# Shaping a nanobody against a PqqD family protein

Target, a PqqD family protein from Pseudorhodoplanes sp.: MSVTAVGTTGVGVTVDSVLVRDMTVAAAPIDSGVAVLDLRAGNYVALNAVAGEIWFMLSEPRRVNEIFDILAADYGVGRATLLRDVLPFLQTLVDKRLVRPLDRSEIR

Starting nanobody (VHH): QVQLVESGGGLVQAGGSLRLSCAASGRIFISSKMGWFRQAPGKEREFVAVVRLLGGSTDYAHSVKGRFTISRDNAKNTVYLQMNSLKPEDTAVYYCAVLDSDLFDNPETYWGQGTQVTVSS

Predicted structure:
Amino acid sequence: MSVTAVGTTGVGVTVDSVLVRDMTVAAAPIDSGVAVLDLRAGNYVALNAVAGEIWFMLSEPRRVNEIFDILAADYGVGRATLLRDVLPFLQTLVDKRLVRPLDRSEIR
Amino acid sequence: QVQLVESGGGLVQAGGSLRLSCAASGRIFISSKMGWFRQAPGKEREFVAVVRLLGGSTDYAHSVKGRFTISRDNAKNTVYLQMNSLKPEDTAVYYCAVLDSDLFDNPETYWGQGTQVTVSS
């Protein structure tokens, strides 16, 4: 059973989705968090420190539930808060093509 | 909307202690901080202490470090400021603040009404 983020068109990110950062995207630390550069478009997105940690978890394929488990273990944050705040953030990264969902044929 | 309700201010002798409380209601993002600022008459509002909602790490103004302790009760969405070894220069209106920020670093600040702390010599 999957939870779909609000505002999804075509592809909905769920807690069972496996995500990874797009290989063409660069990132660098900044004072407030992380700057992420879409090399194809030449645009960037600023992420705060928490979002930057999530971004770096996506250096390798990660199931959304795994991201949630890491955040809960490291920071004591409840699942309801993660669904409310993190799931829509991940959907936005996918919508902006900064992060890519893997289908079942791509998962090892 | 975030609403903040402060309590615990009052009059205390130098060397004494007070504990301030601030209860927050409404939506507060996980990347937010809660904390305290103060303003003495004729002076600008200054930072006192902050705690991050995620992970609970804290930071303090140099002038209060070692005397004041900020803490948080997640179940009640409440922060506290334990003020020990109070000095007359700590006299101010103390304001609770939520420094809210979404994950795309779009900041918003919410303030309480303030509570008076007066330290007599």

The target site includes helical residues from Val50 to Ile54 and from Tyr75 to Leu93, strand residues Val45 to Leu47, and loop residues Ser32, Asn48 and Val77. Numbering is sequential along each chain, not by an antibody scheme.

All structures and binding effects here are computed, and only experiments could confirm them. Each round makes substitutions in the reference, the best nanobody so far. The first reference is the starting design, which has no reliable pose on the target.

## Round 1

Problem: What do Asp102His and Leu103Val do in CDR3, where the original contacts are unknown?

Solution: The variant ranks lower and is dropped. Removing a charge and shortening the leucine leaves the pose uncertain, so contacts cannot explain why.

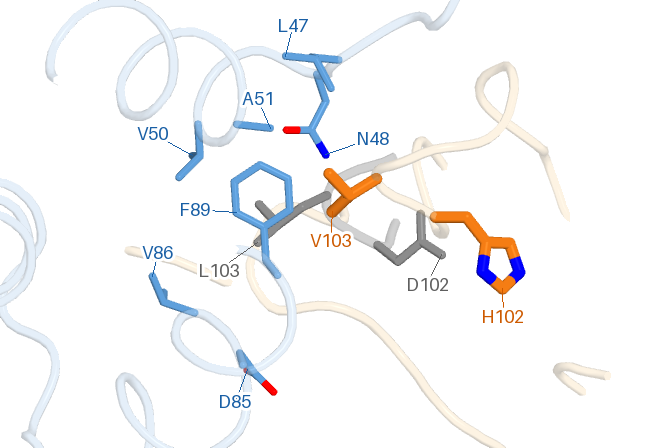
Leu103Val and Asp102His near target Asn48, Val50 and Phe89, with old side chains gray, new ones orange and target residues blue. The close-ups each come from a single predicted structure, whose polar contacts are dashed; some don't hold up in repeat predictions, and the text doesn't count them.

## Round 2

Problem: What if Asp102His is paired with the small, polar substitution Leu103Ser?

Solution: This pair scores below the reference, with no dependable contacts to interpret.

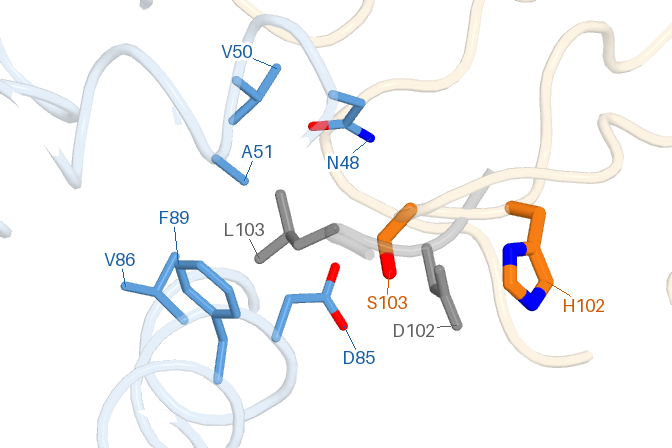
Leu103Ser and Asp102His near target Asn48, Val86 and Phe89.

## Round 3

Problem: Phe29Tyr adds a hydroxyl and Ser31Met a longer side chain in CDR1, while Asp102Gly removes a CDR3 side chain. How do they fare?

Solution: The predicted effect is negative. The nanobody's placement stays unresolved.

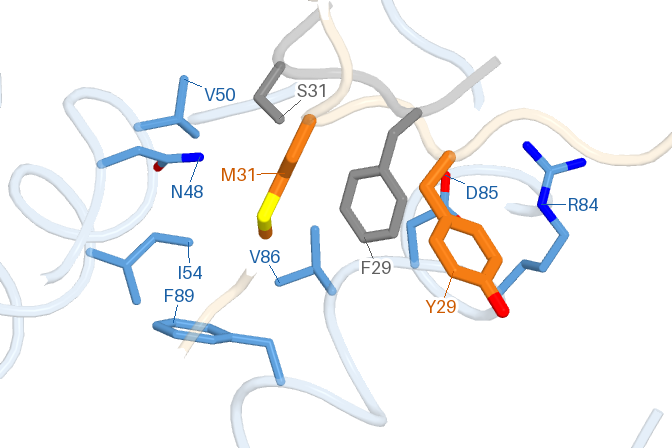
Ser31Met and Phe29Tyr near target Asn48, Val50 and Asp85.

## Round 4

Problem: Ile28Ser and Phe29Arg make CDR1 more polar, and Gly55Met adds bulk to CDR2. What follows?

Solution: The design ranks worse, and no trustworthy pose suggests a cause.

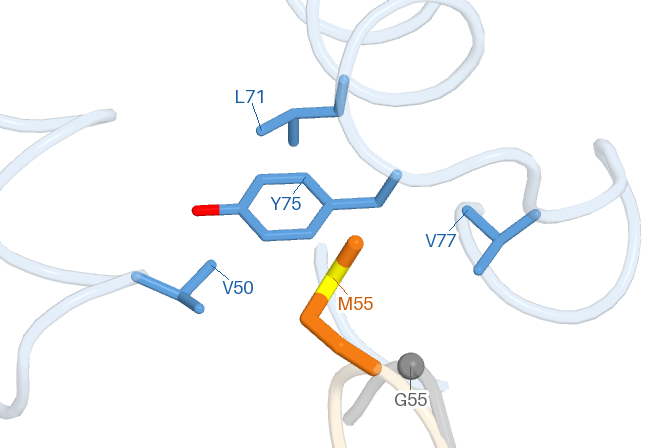
Gly55Met near target Val50, Tyr75 and Val77, with the old binder laid onto the new pose.

## Round 5

Problem: What happens when Arg27Ile removes a CDR1 charge and Phe104Leu a CDR3 ring?

Solution: Together they are expected to hurt. Contacts are uncertain both before and after.

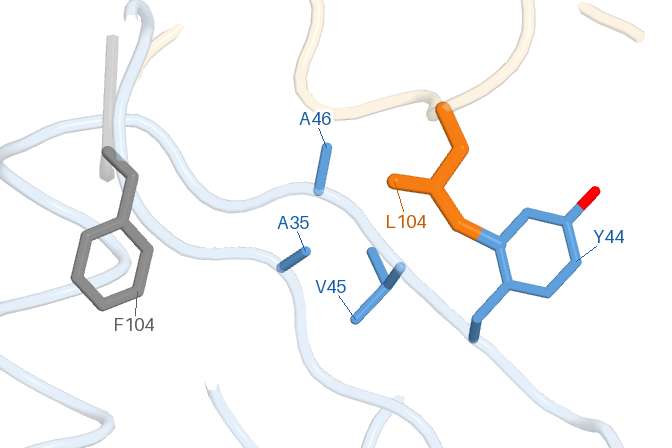
Phe104Leu near target Tyr44, Val45 and Ala46, with the old binder laid onto the new pose.

## Round 6

Problem: How does Ser31Met fare alongside Phe29Gly, which trades a ring for backbone freedom?

Solution: The combination ranks lower, again without a settled pose.

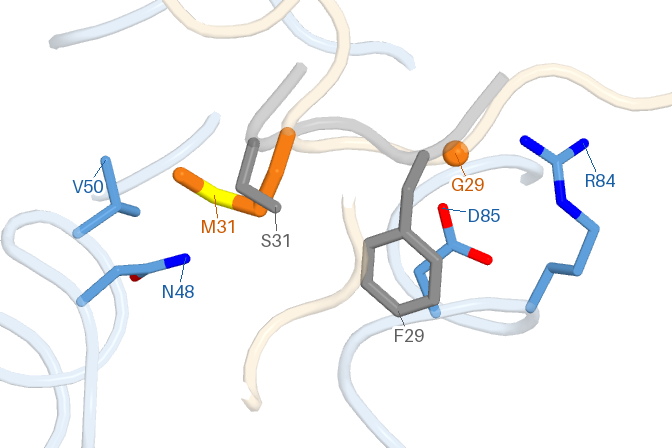
Ser31Met and Phe29Gly near target Asn48, Val50 and Asp85.

## Round 7

Problem: What comes of combining Phe29Tyr with Leu103Ala, which leaves only a methyl side chain?

Solution: The variant scores below the reference, and its placement is too doubtful to say why.

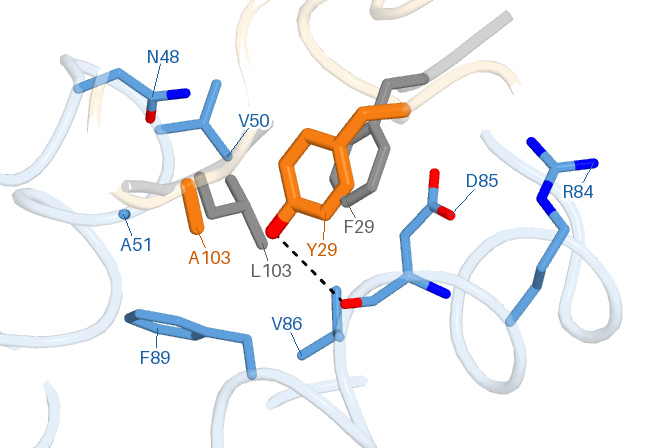
Leu103Ala and Phe29Tyr near target Asp85, Val86 and Phe89.

## Round 8

Problem: Phe29Asn takes a ring from CDR1, and Leu103Tyr adds one to CDR3. What is the effect?

Solution: It is predicted to be negative, with no clear pose. The starting design remains the reference.

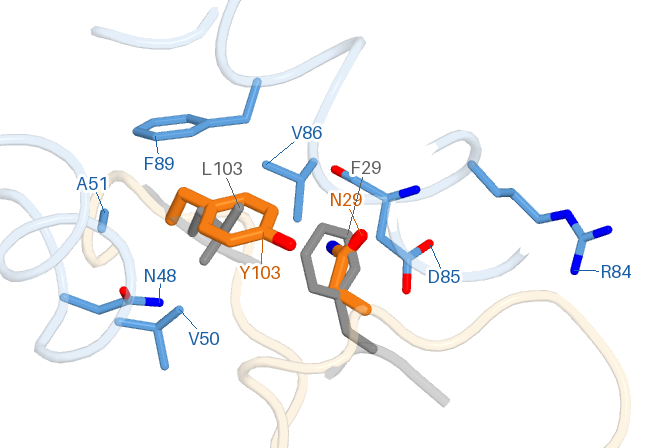
Leu103Tyr and Phe29Asn near target Val50, Asp85 and Phe89.

## Round 9

Problem: Ile30Met removes a branch in CDR1, while Asp100Leu removes a charge and Leu103Phe adds a ring in CDR3. What is the effect?

Solution: The design ranks higher and becomes the reference, now with a credible pose. Binder Phe103 lies against target Val50, Ala51, Asp85, Val86 and Phe89, and forms a backbone-to-backbone hydrogen bond with Asn48. Binder Met30 rests on target Thr81, Asp85 and Val86, with a backbone hydrogen bond to Asp85. Leu100 makes no lasting contact.

The ring and flexible methionine plausibly suit this largely hydrophobic surface, though no substitution is tested alone.

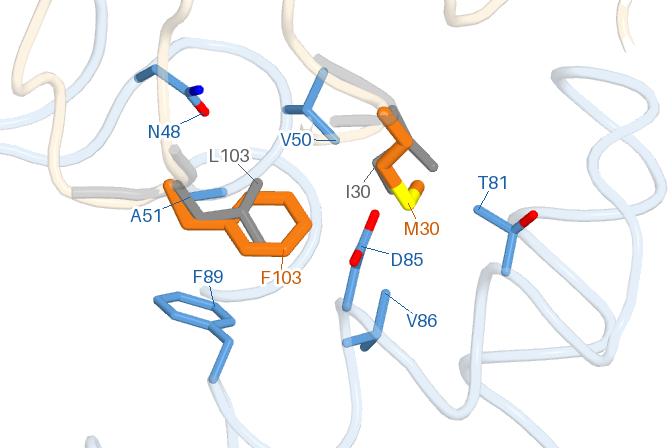
Leu103Phe and Ile30Met near target Val50, Thr81, Val86 and Phe89.

## Round 10

Problem: Binder Ser31 hydrogen-bonds to target Asn48, and Leu54 in CDR2 contacts target Val50, Tyr75 and Val77. What do Ser31Thr and Leu54Val do?

Solution: They rank worse and are set aside. Thr31 keeps the bond and presses against target Asn48 and Val50, but Val54 reaches only Tyr75. Valine is probably too short to cover this hydrophobic patch.

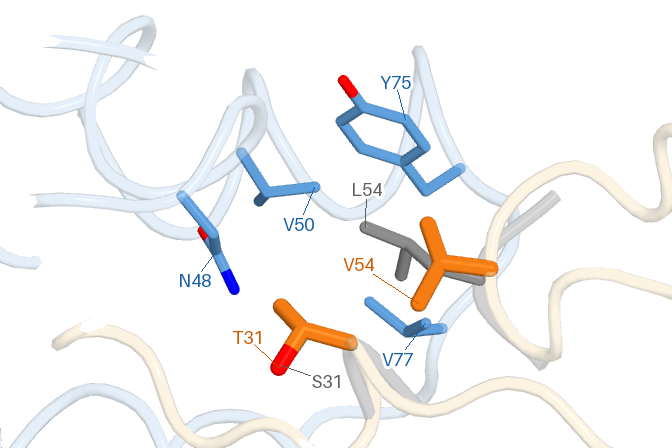
Leu54Val and Ser31Thr near target Asn48, Val50, Tyr75 and Val77.

## Round 11

Problem: Target Asn48 hydrogen-bonds with binder Ser31 and only grazes binder Ser101. How do Ser31Ala and Ser101Asn fare?

Solution: The pair is expected to hurt, so the reference stands. Ala31 merely brushes target Asn48 and Val50, and Asn101 engages Asn48 no better than serine. Losing the hydroxyl at 31, and its hydrogen bond, is the likely cost.

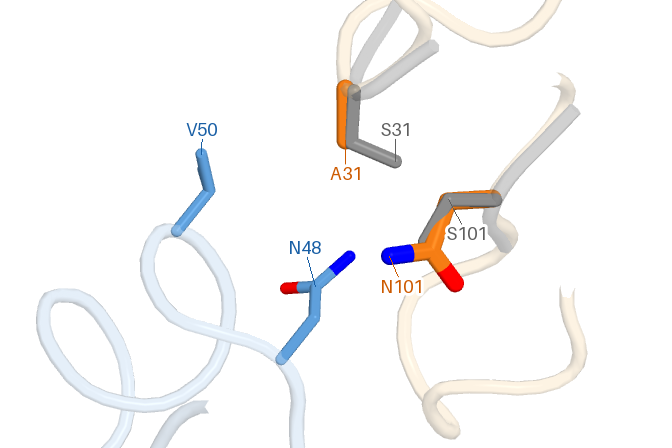
Ser31Ala and Ser101Asn near target Asn48 and Val50.

## Round 12

Problem: Binder Ile28 has a backbone hydrogen bond to target Arg84, and binder Ser31 bonds to target Asn48. What follows from Ile28Pro and Ser31Thr?

Solution: The variant scores above the reference and replaces it. Both bonds persist, and Thr31 adds contact with target Val50. Elsewhere, binder Arg27 gains a hydrogen bond to target Thr81, and Phe103 reaches target Ile54.

Threonine's methyl may add packing while proline steadies the loop, but their shares cannot be separated. The result also points toward Leu54Val as the liability in round 10.

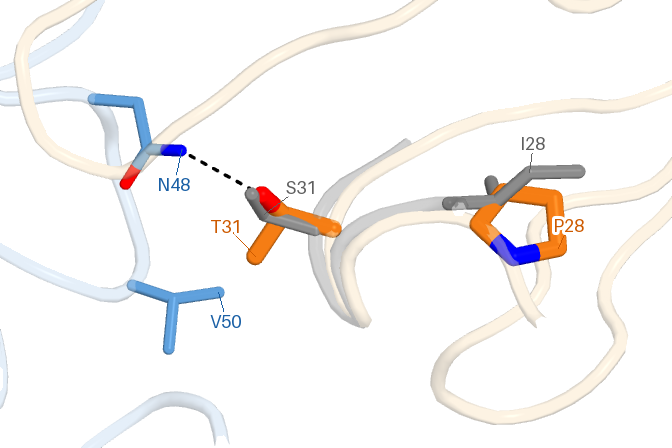
Ser31Thr and Ile28Pro with target Asn48 and Val50.

## Round 13

Problem: Binder Arg27 hydrogen-bonds to target Thr81 and lies against the like-charged Arg84, with a backbone hydrogen bond to it. Binder Phe29 rests on target Asp85. What do Arg27Pro and Phe29Gln do?

Solution: The design ranks far lower and is discarded. Its pose becomes unreliable, perhaps because consecutive prolines distort CDR1 while the arginine and phenylalanine packing disappears.

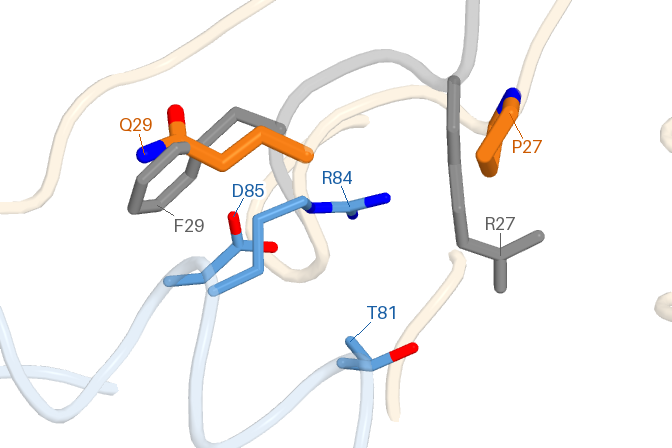
Arg27Pro and Phe29Gln near target Thr81, Arg84 and Asp85.

## Round 14

Problem: Binder Thr31 engages target Asn48 and Val50, while binder Leu54 covers Val50, Tyr75 and Val77. How do Thr31Glu and Leu54Ser compare?

Solution: The predicted effect is strongly negative, and neither is kept. No clear pose survives. Serine is probably too small and polar for the hydrophobic patch, and glutamate may not fit where threonine sits.

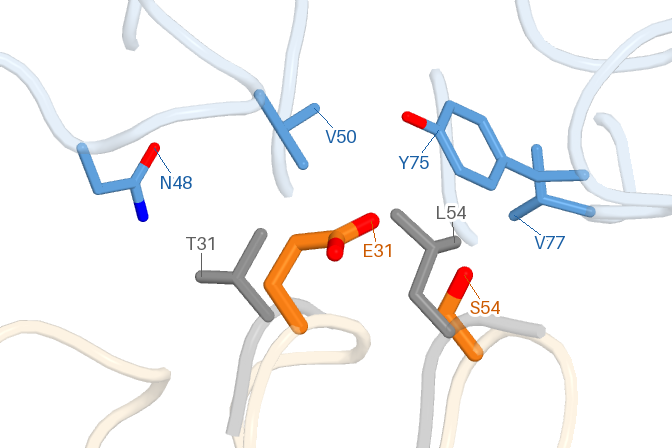
Leu54Ser and Thr31Glu laid onto the earlier pose, near target Asn48, Tyr75 and Val77.

## Round 15

Problem: Binder Met30 and Phe103 both lie on the helical surface around target Asp85 and Val86, and binder Ser101 skims target Asn48. What about Met30Tyr, Ser101Ile and Phe103Ile?

Solution: The trio scores far below the reference, which stays. Placement becomes uncertain. Tyrosine may crowd the helix, and branched isoleucine may be a poor replacement for a flat ring, but any of the three could contribute.

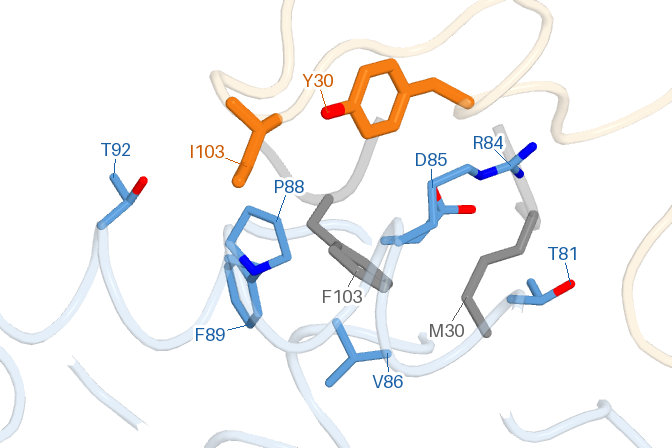
Phe103Ile and Met30Tyr laid onto the earlier pose, near target Thr81, Asp85 and Phe89.

## Round 16

Problem: Binder Leu54 contacts target Val50, Tyr75 and Val77, and binder Phe104 contacts target Val45, Leu47, Phe89, Thr92 and Leu93. What do Leu54Ile and Phe104Lys do?

Solution: They rank far worse and are dropped. The nanobody no longer has a dependable pose. A lysine charge among hydrophobic residues is a likely cause, though altered branching at 54 may also matter.

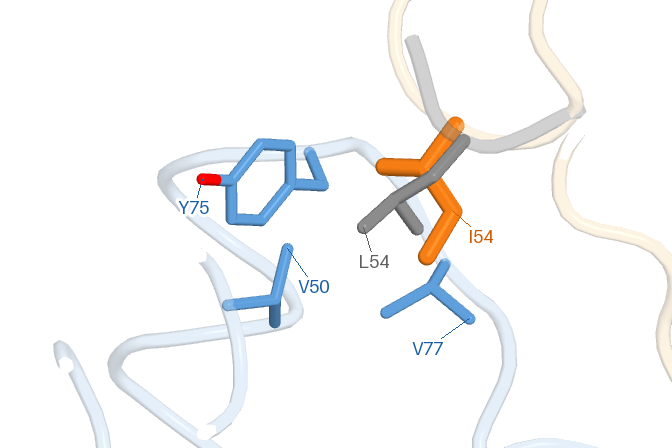
Leu54Ile laid onto the earlier pose, near target Val50, Tyr75 and Val77.

## Round 17

Problem: Binder Phe29 leans on target Asp85, and binder Phe103 spans target Val50, Ala51, Ile54, Asp85, Val86 and Phe89. How do Phe29Ser and Phe103Leu fare?

Solution: The variant ranks lower and is not kept. Ser29 hardly reaches target Asp85. Leu103 retains the backbone bond to target Asn48 but loses Ile54 and Asp85, and binder Arg27 loses its bond to Thr81.

Binder Ser101 gains a hydrogen bond to target Asn48, and binder Asp105 meets target Leu47, but these gains apparently do not make up for the two rings.

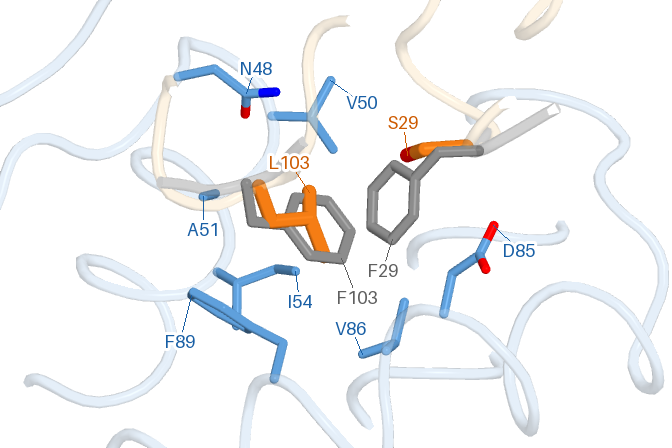
Phe103Leu and Phe29Ser near target Ile54, Asp85 and Phe89.

## Round 18

Problem: In CDR3, Ser101 lightly touches target Asn48, and Pro107 has no persistent target contact. What do Ser101Glu and Pro107Glu do?

Solution: The predicted effect is positive, and both enter the reference. Glu101 lies against target Asn48 and hydrogen-bonds to it. Glu107 has no stable contact, and binder Asp105 loses its packing against target Ala46. The longer reach at 101 is a plausible reason, although Glu107 could act through loop shape.

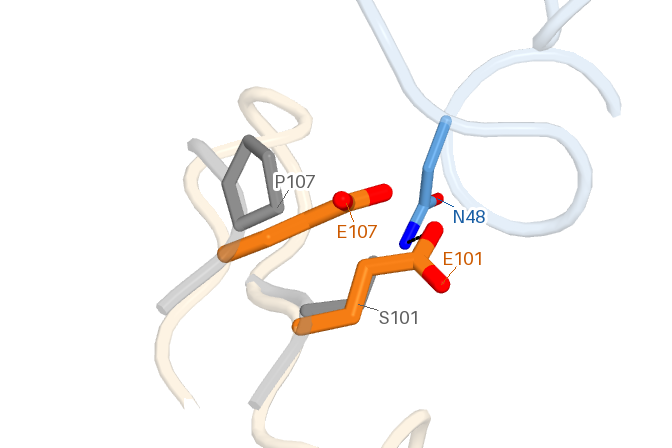
Ser101Glu and Pro107Glu with target Asn48.

## Round 19

Problem: Binder Arg27 sits against target Arg84 with a backbone hydrogen bond, while binder Phe103 bonds to target Asn48 and covers the surface around Val50 and Phe89. What follows from Arg27Thr and Phe103Leu?

Solution: The pair is expected to hurt greatly, and the reference holds. The variant cannot be placed reliably. Since Leu103 retains a pose in round 17, losing Arg27 may add to the damage, although the designs also differ elsewhere.

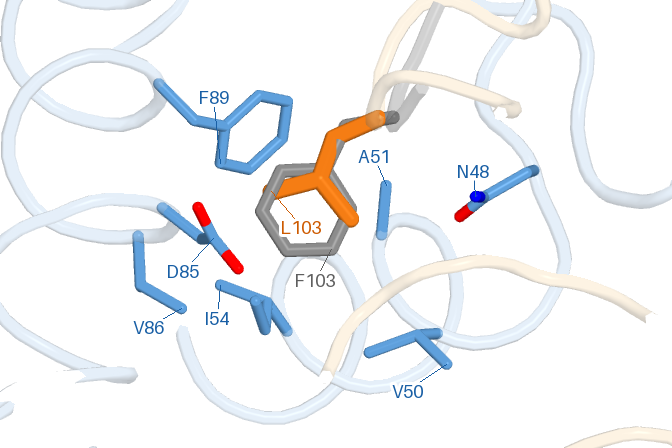
Phe103Leu near target Asn48, Val50, Ile54 and Phe89.

## The final design

The best design comes from round 18. It ranks far higher than the start, has a confidently predicted interface, and carries Ile28Pro, Ile30Met, Ser31Thr, Asp100Leu, Ser101Glu, Leu103Phe and Pro107Glu.

Final sequence: QVQLVESGGGLVQAGGSLRLSCAASGRPFMTSKMGWFRQAPGKEREFVAVVRLLGGSTDYAHSVKGRFTISRDNAKNTVYLQMNSLKPEDTAVYYCAVLLEDFFDNEETYWGQGTQVTVSS

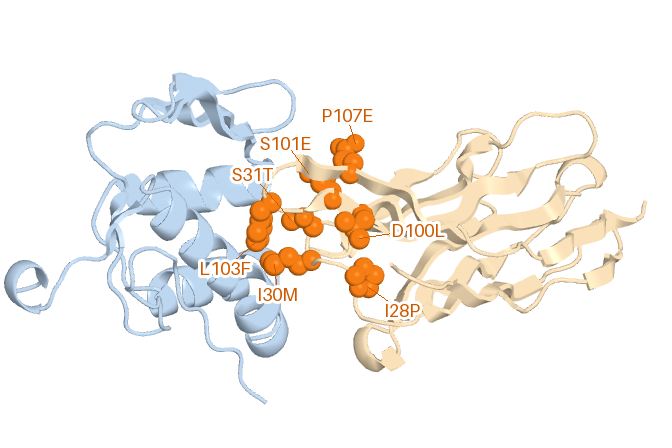
The whole final complex, with the target pale blue, the binder pale orange and side chains that differ from the start as orange spheres.

## What this target wants from a binder

The predictions favor broad hydrophobic coverage. Binder Phe103 spans the surface around target Val50, Val86 and Phe89, and Phe104 extends it toward target Val45 and Leu47. A flexible Met30 against target Thr81 and Val86, and Leu54 against target Tyr75 and Val77, complete the cover.

They also favor hydrogen bonds around target Asn48, from a small hydroxyl-bearing residue at binder position 31, glutamate at 101 and backbone bonds at 102 and 103. Binder Asp105 adds one to target Ser32. In CDR1, Arg27, Pro28 and Phe29 hold target Arg84 and Asp85, despite the neighboring positive charges.

The predictions disfavor designs that replace the rings at 29 or 103, put lysine at 104, exchange Leu54 for valine, serine or isoleucine, remove the hydroxyl at 31, or lose Arg27. Because every round combines substitutions, each single-position preference remains an inference.